# Fitting a nanobody to an HPt domain

The starting design is a 115-residue nanobody (VHH) that the modelling cannot place with confidence on its target, an HPt domain-containing protein from Rhodobacterales. All structures here are computed, and each change in binding is a model's assessment of the predicted interface rather than a measurement.

Target sequence: MIDWSQVKSLRADVGPEDFDEVVELFLEEVEEVVTRLKQDADVNELENDLHFLKGSAMNLGFSEFSALCQDGELRAAEGRGDEINLSKVVECYAVSKKAFVTDLPQVLH

Starting nanobody: QLQLVESGGGLVQAGGSMRLSCAASRNISLFYMGWHRQAPGKQRELVAKILIKSTDYADSVKGRFTISRDNTKNTVYLQMNSLKVEDTAVYYCAAIDLFTGYSYWGQGTQVTVSS

A model of the two together, with the target as the first chain:
């Protein structure tokens, strides 16, 4: 689920002229991390990676993905990083991105 | 950590032009970049800021100064035309992280405009 009020708040903060490129830059940074989690996750970096994903997801309004990253961050902080379902994290991102990209043009107009 | 290094300052005659550069130590694509200045005995003031295409200027410099950025070189520029003695100040480059709001500052470069 996408929090479209947060998306509109981001657009207001950065301005409509720059919004599309800001979104592209956020998605590029997020996808580098998600790809690493999918292919070559480092248990020692999971807390930092999930912290980053949580914050970036909040800016993009990816509410469900952000909550999942927060839960994972807490587990990693407790030394339980190997208990985190990284496949679920990666799948939640993919679903959230698809919903965001599909509906964004309609919501902003 | 982000480091910013200003260059291009110096002495210039009133009515002249000068271009300041700010080199960043890493990618600045997700930063608000700006120039501030501080004249002797005055508080530091915003001169210009830029995100991507969006720019904003202090009223005292509108029409005379132009900010631009080249993200491939991690560099921000301030083109200063029609310089006045009142533009004499130390000019600081600043970056504000869009994600955290944290500010990074350069060491400054002196600009002196003589009459």
């Amino acid at each position: 689920m996408i929090d479209w009020s947060q998306v509109k708040s981001l657009r207001a903060d950065v301005g409509p002229e720059d919004f599309d490129e800001v979104v592209e830059l956020f998605l590029e940074e997020v996808e580098e991390v998600v790809t690493r989690l999918k292919q070559d996750a480092d248990v020692n970096e999971l807390e930092n990676d999930l912290h980053f994903l949580k914050g970036s997801a909040m800016n993009l309004g990816f509410s469900e993905f952000s909550a999942l990253c927060q839960d994972g961050e807490l587990r990693a902080a407790e030394g339980r990083g190997d208990e985190i379902n990284l496949s679920k994290v990666v799948e939640c991102y993919a679903v959230s991105k698809k919903a965001f990209v599909t509906d964004l043009p309609q919501v902003l107009h | 950590q982000l480091q910013l290094v200003e260059s291009g300052g110096g002495l210039v005659q009133a009515g002249g032009s000068m271009r300041l550069s700010c080199a960043a130590s890493r990618n600045i694509s997700l930063f608000y970049m700006g120039w501030h200045r501080q004249a002797p005995g005055k508080q530091r003031e915003l001169v210009a800021k830029i995100l991507i295409k969006s720019t904003d200027y202090a009223d005292s410099v509108k029409g005379r100064f132009t900010i631009s950025r080249d993200n491939t070189k991690n560099t921000v520029y301030l083109q200063m035309n029609s310089l006045k003695v009142e533009d004499t100040a130390v000019y600081y480059c600043a970056a504000i992280d869009l994600f955290t709001g944290y500010s990074y500052w350069g060491q400054g470069t002196q600009v002196t405009v003589s009459s």

Residues are numbered sequentially along each chain, not by an antibody scheme. All substitutions are in the binder, and each mutant is built on and compared with the reference, the best design so far.

## The CDR2 and CDR3 loops

What does p.Ile52Thr do in CDR2?

Result: It is predicted to destabilize the complex. Threonine is smaller and more polar than isoleucine, but neither design has a reliable placement, so contacts cannot explain the loss.

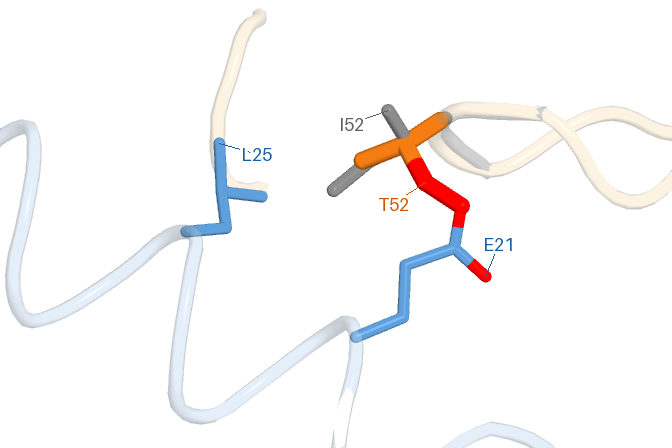
The p.Ile52Thr site near target Glu21 and Leu25, with the old binder laid onto the new pose (in all close-ups, old side chain gray, new one orange, target residues blue). Dashes in these pictures mark polar contacts in a single prediction; some don't hold up in repeat predictions, and the text doesn't count them.

What happens with p.Ile52Leu/p.Ile96Lys/p.Phe99Arg, spanning CDR2 and CDR3?

Result: This mutant is predicted to stabilize the complex greatly and becomes the reference. The binder now has a defined position on a largely helical surface. Its Leu52 lies against target Asp18, Glu21, Val22 and Leu25, with a backbone hydrogen bond to Asp18. Its Arg99 rests on target Phe26, forms a salt bridge with target Glu29 and makes a backbone hydrogen bond to target Asn59. Binder Lys96 has no consistent contact. Leucine and arginine plausibly suit this mix of hydrophobic and acidic residues, though their shares of the gain cannot be separated.

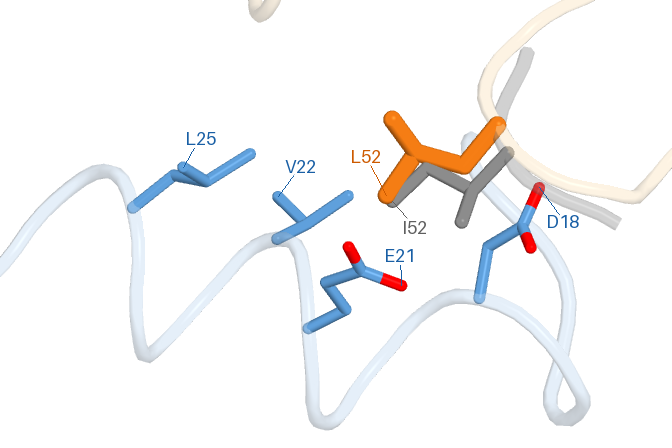
The p.Ile52Leu site with target Asp18, Glu21, Val22 and Leu25.

How does p.Lys53Met in CDR2 fare?

Result: It is predicted to destabilize the complex severely. Binder Lys53 makes a backbone hydrogen bond to target Asp18, whereas the mutant cannot be placed reliably. Methionine offers the same backbone, so the likelier cause is the loss of positive charge beside an acidic stretch of the target.

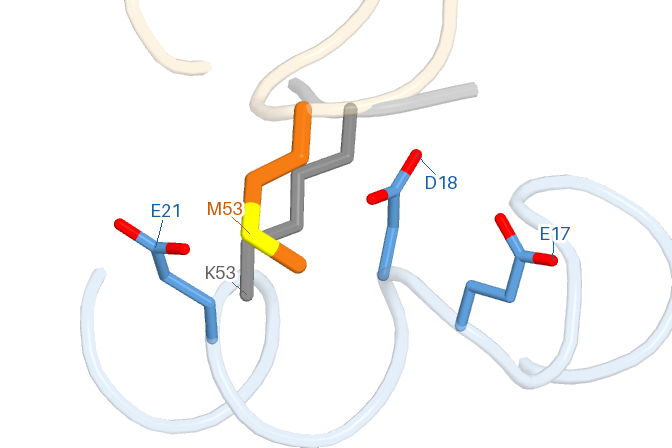
The p.Lys53Met site with target Glu17, Asp18 and Glu21.

What follows from p.Ser54Thr, one position along?

Result: Predicted stability is essentially unchanged, and the reference keeps Ser54. Both residues make a backbone hydrogen bond to target Asp18. Threonine adds another hydrogen bond there but gives up serine's contact with target Glu17, perhaps an even trade.

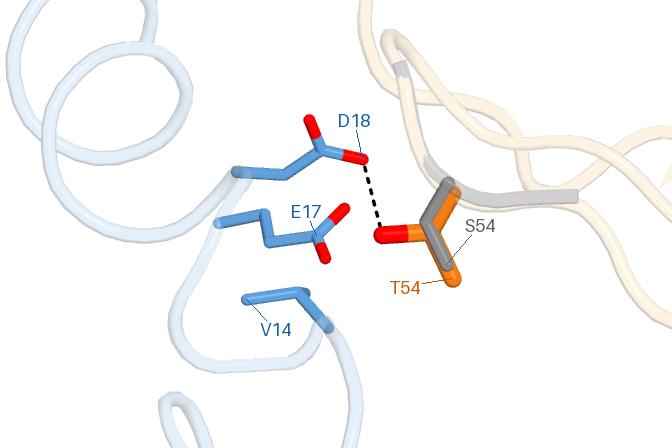
The p.Ser54Thr site with target Val14, Glu17 and Asp18.

## Around target Leu25, Phe26 and Glu29

How does the complex respond to p.Ser29Gln/p.Leu30Phe in CDR1?

Result: The pair is predicted to destabilize it. Binder Ser29 grazes target Leu25, and glutamine extends that light contact to target Glu29. Binder Leu30 sits against target Leu25 and Phe26, and phenylalanine keeps both while also reaching target Glu29. The added bulk may fit poorly beside that acidic residue, but either substitution could be responsible.

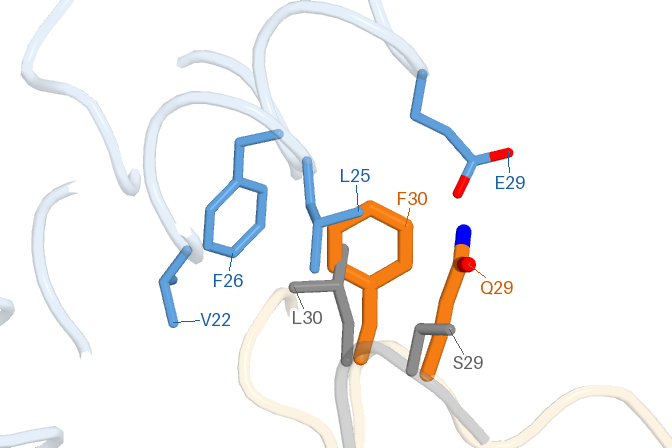
The p.Ser29Gln/p.Leu30Phe sites with target Val22, Leu25, Phe26 and Glu29.

What is the effect of p.Arg99Gly in CDR3?

Result: Glycine is predicted to destabilize the complex. The backbone hydrogen bond to target Asn59 survives, but the contact with target Phe26 and the salt bridge to target Glu29 disappear. This suggests that arginine's side chain matters, offering a long stem to the ring and a positive tip to the carboxylate.

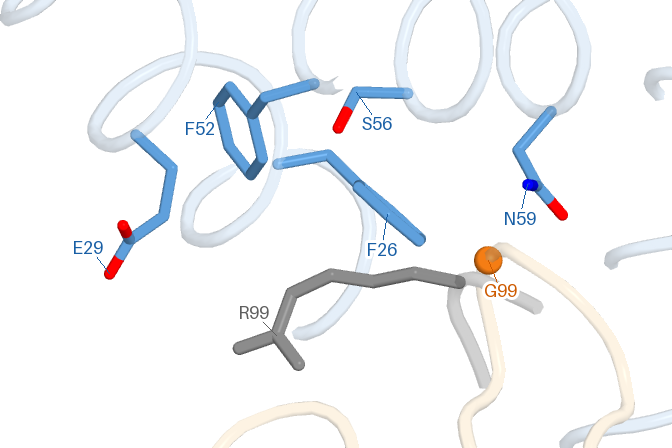
The p.Arg99Gly site with target Phe26, Glu29, Phe52, Ser56 and Asn59.

## The target surface from Asp13 to Leu25

What does p.Leu51Phe/p.Leu52Ile do in CDR2?

Result: Together they are predicted to destabilize the complex. Binder Phe51 keeps leucine's contact with target Val14 and adds target Val22. Binder Ile52 loses target Leu25, which binder Ser29 now meets more closely, and binder positions 52 and 54 lose their backbone hydrogen bonds to target Asp18. Both replacements are hydrophobic, so shape is the likely issue.

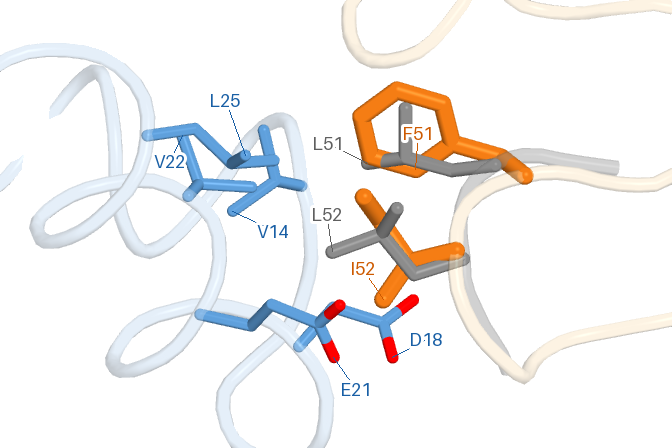
The p.Leu51Phe/p.Leu52Ile sites with target Val14, Asp18, Glu21, Val22 and Leu25.

How does p.Leu52Phe/p.Lys53His/p.Leu98Lys, across CDR2 and CDR3, compare?

Result: A large destabilization is predicted, leaving no dependable placement. In the reference, binder Leu52 and Lys53 bond through the backbone to target Asp18, and binder Leu98 touches target Val14. Losing the lysine at 53 or bringing a charge to that valine could each be costly, but the three substitutions are not separated.

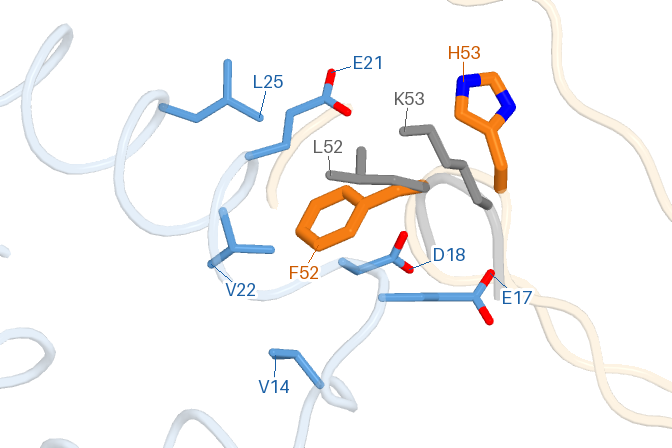
The p.Leu52Phe/p.Lys53His sites, with the mutant laid onto the earlier design's pose, beside target Val14, Glu17, Asp18, Glu21, Val22 and Leu25.

What comes of p.Tyr32Thr/p.Leu52Asn/p.Ser54Thr in CDR1 and CDR2?

Result: The combination is predicted to destabilize the complex sharply, and its position becomes uncertain. Since p.Ser54Thr is neutral alone, suspicion falls on the other two. Binder Tyr32 only brushes target Asp13, whereas binder Leu52 covers target Val22 and Leu25, which a polar asparagine would probably suit poorly.

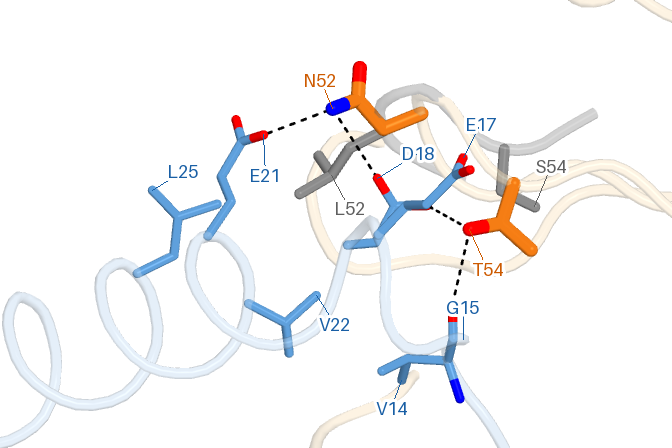
The p.Leu52Asn/p.Ser54Thr sites with target Val14, Gly15, Glu17, Asp18, Glu21, Val22 and Leu25.

What does p.Ser29Asp do in CDR1?

Result: It is predicted to stabilize the complex and is carried into the new reference. Serine and aspartate alike only skim target Leu25, so the contacts do not explain the gain.

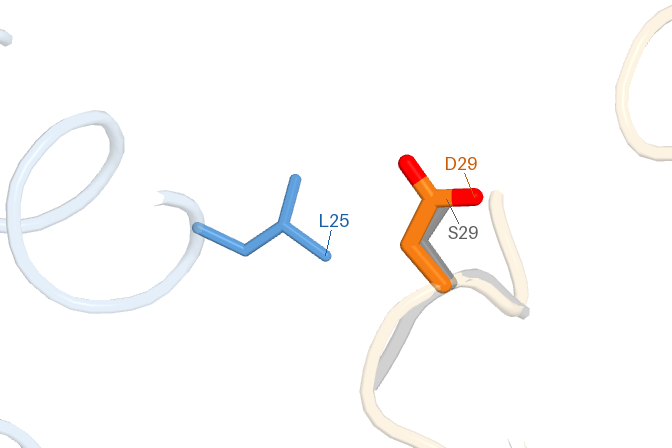
The p.Ser29Asp site with target Leu25.

How does p.Leu51Gln in CDR2 fare?

Result: Glutamine is predicted to destabilize the complex. It exchanges leucine's contact with target Val14 for a hydrogen bond to target Asp18. Binder Tyr32 now lies against target Val14 and hydrogen bonds to its backbone and to target Asp18. Meanwhile, binder Leu52 loses target Leu25, and binder Lys53 loses its contacts with target Glu17 and Asp18. The new hydrogen bonds apparently fail to repay the disturbed packing.

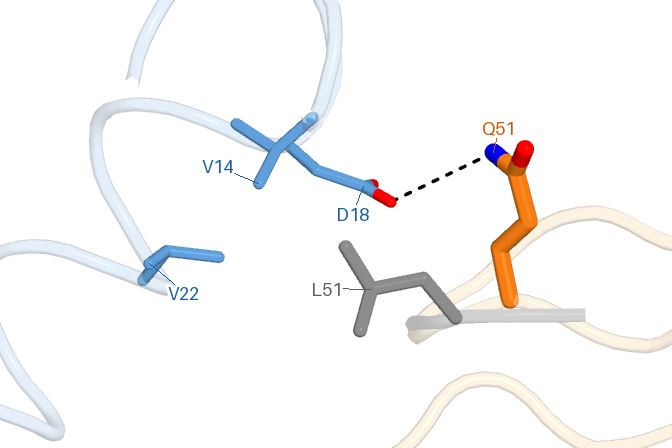
The p.Leu51Gln site with target Val14, Asp18 and Val22.

What about the neighbouring substitution p.Leu52Trp?

Result: The complex is predicted to be about as stable as before, so Leu52 stays. Tryptophan spans target Asp18, Glu21, Val22 and Leu25, but binder positions 52 to 54 lose their backbone hydrogen bonds to Asp18. Other changes may compensate: binder Lys53 trades packing for a salt bridge with target Glu17, binder Leu98 gains a backbone hydrogen bond to target Asn59, and binder Arg99 reaches target Phe52.

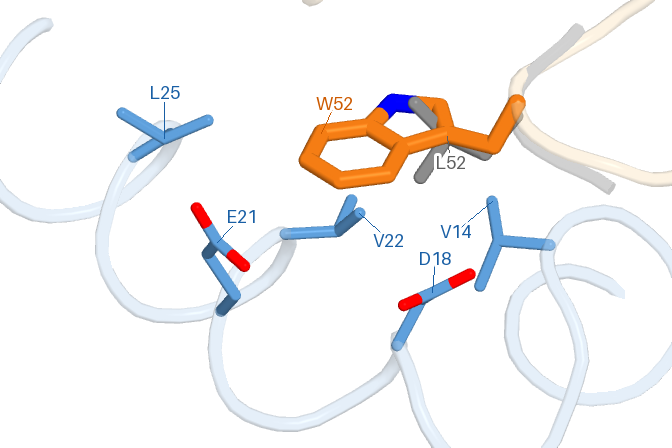
The p.Leu52Trp site, with the old binder laid onto the new pose, beside target Val14, Asp18, Glu21, Val22 and Leu25.

## Across the three binding loops

What happens with p.Asp29Ser/p.Leu52Ile/p.Arg99Phe, one substitution in each CDR?

Result: These reversions are predicted to destabilize the complex greatly, and no clear binding position remains. Phenylalanine cannot replace arginine's salt bridge to target Glu29, and isoleucine may fit less well than leucine between target Asp18 and Leu25. Only binder Lys96 now differs from the starting design, so it appears insufficient alone to seat the binder.

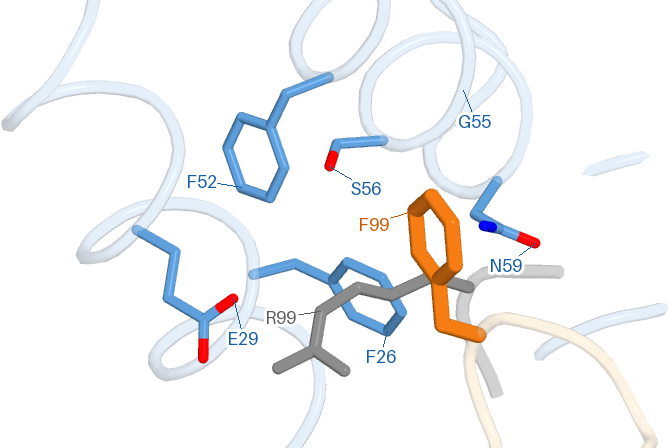
The p.Arg99Phe site with target Phe26, Glu29, Phe52, Gly55, Ser56 and Asn59.

What is the effect of p.Leu51Val/p.Leu98Gly in CDR2 and CDR3?

Result: The model predicts strong destabilization and cannot seat the mutant confidently. Both binder leucines contact target Val14 in the reference, and Leu98 also meets target Val22. Shortening one side chain and removing the other probably leaves this hydrophobic patch poorly covered.

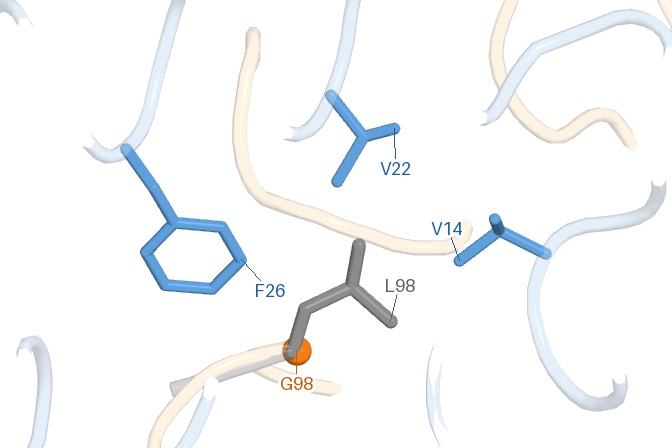
The p.Leu98Gly site, with the mutant laid onto the earlier design's pose, beside target Val14, Val22 and Phe26.

How does p.Leu51Val/p.Arg99Lys, in the same loops, compare?

Result: It is predicted to destabilize the complex markedly, with no trustworthy placement. Valine may be too short to replace leucine against target Val14, and lysine, though positive, may not reproduce arginine's fit at target Phe26 and Glu29. Neither is tested alone, but both mutants carrying Val51 fare badly.

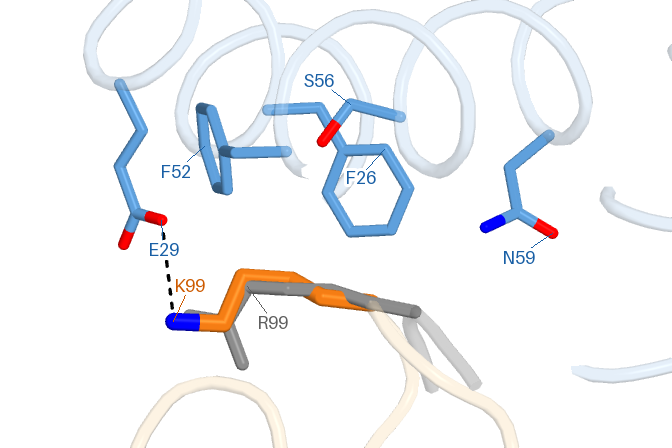
The p.Arg99Lys site with target Phe26, Glu29, Phe52, Ser56 and Asn59.

What does p.Tyr32Trp/p.Ser54Thr do in CDR1 and CDR2?

Result: The pair is predicted to stabilize the complex and joins the reference. Binder Trp32 forms a hydrogen bond to target Asp13, which tyrosine scarcely reaches. Binder Thr54 keeps the backbone hydrogen bond to target Asp18, adds another bond to that residue and also bonds to the backbone of target Val14. Threonine's earlier neutrality hints that tryptophan, or the pairing, matters, but Trp32 is never tested alone.

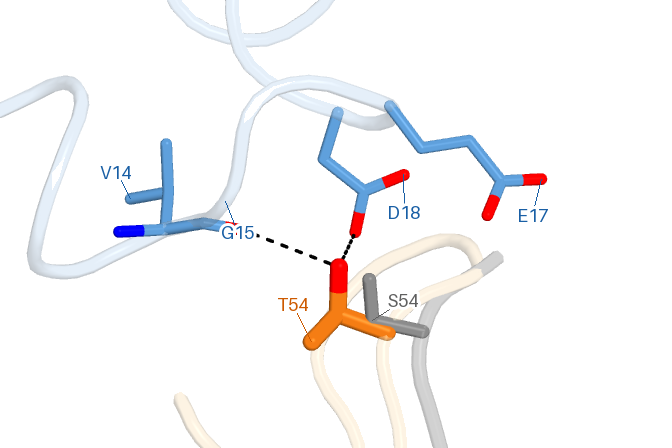
The p.Ser54Thr site with target Val14, Gly15, Glu17 and Asp18.

## The whole interface

The best design carries p.Ser29Asp/p.Tyr32Trp/p.Ile52Leu/p.Ser54Thr/p.Ile96Lys/p.Phe99Arg. It is predicted to form a far more stable complex than the starting design, with moderate confidence in the modelled interface.

Final nanobody: QLQLVESGGGLVQAGGSMRLSCAASRNIDLFWMGWHRQAPGKQRELVAKILLKTTDYADSVKGRFTISRDNTKNTVYLQMNSLKVEDTAVYYCAAKDLRTGYSYWGQGTQVTVSS

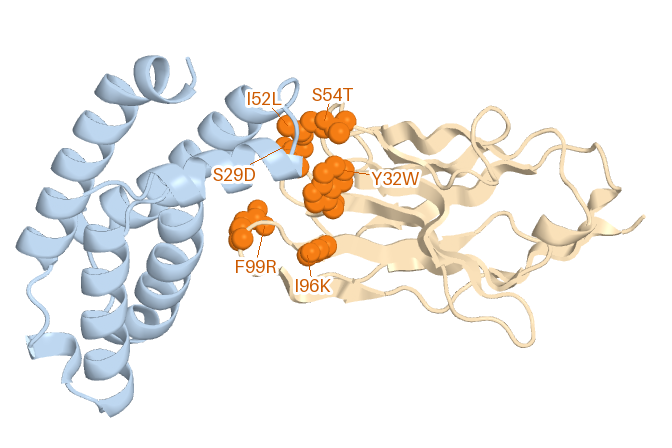
The whole final complex, with the target pale blue, the binder pale orange and side chains that differ from the start as orange spheres.

The predictions favor a binder that covers the target's hydrophobic Val14, Val22, Leu25 and Phe26 while offering polar partners to the surrounding acidic residues. Leucines at binder positions 30, 51, 52 and 98 provide the cover, and position 52 also accepts tryptophan. Positive side chains are favored at 53 and 99: in the final model, binder Lys53 pairs with target Glu21 and binder Arg99 with target Glu29. Binder Trp32 and Thr54 are favored together, bonding to target Asp13, Val14 and Asp18, and aspartate is favored at binder position 29 for reasons the contacts leave open.

The predictions argue against removing the charge at binder position 53 or 99 and against polar replacements at 51 or 52. On the weaker evidence of combined substitutions, they also discourage shrinking 51 and 98, charging 98, or enlarging 29 and 30. Extra contacts and seemingly conservative swaps are no assurance of a better predicted fit.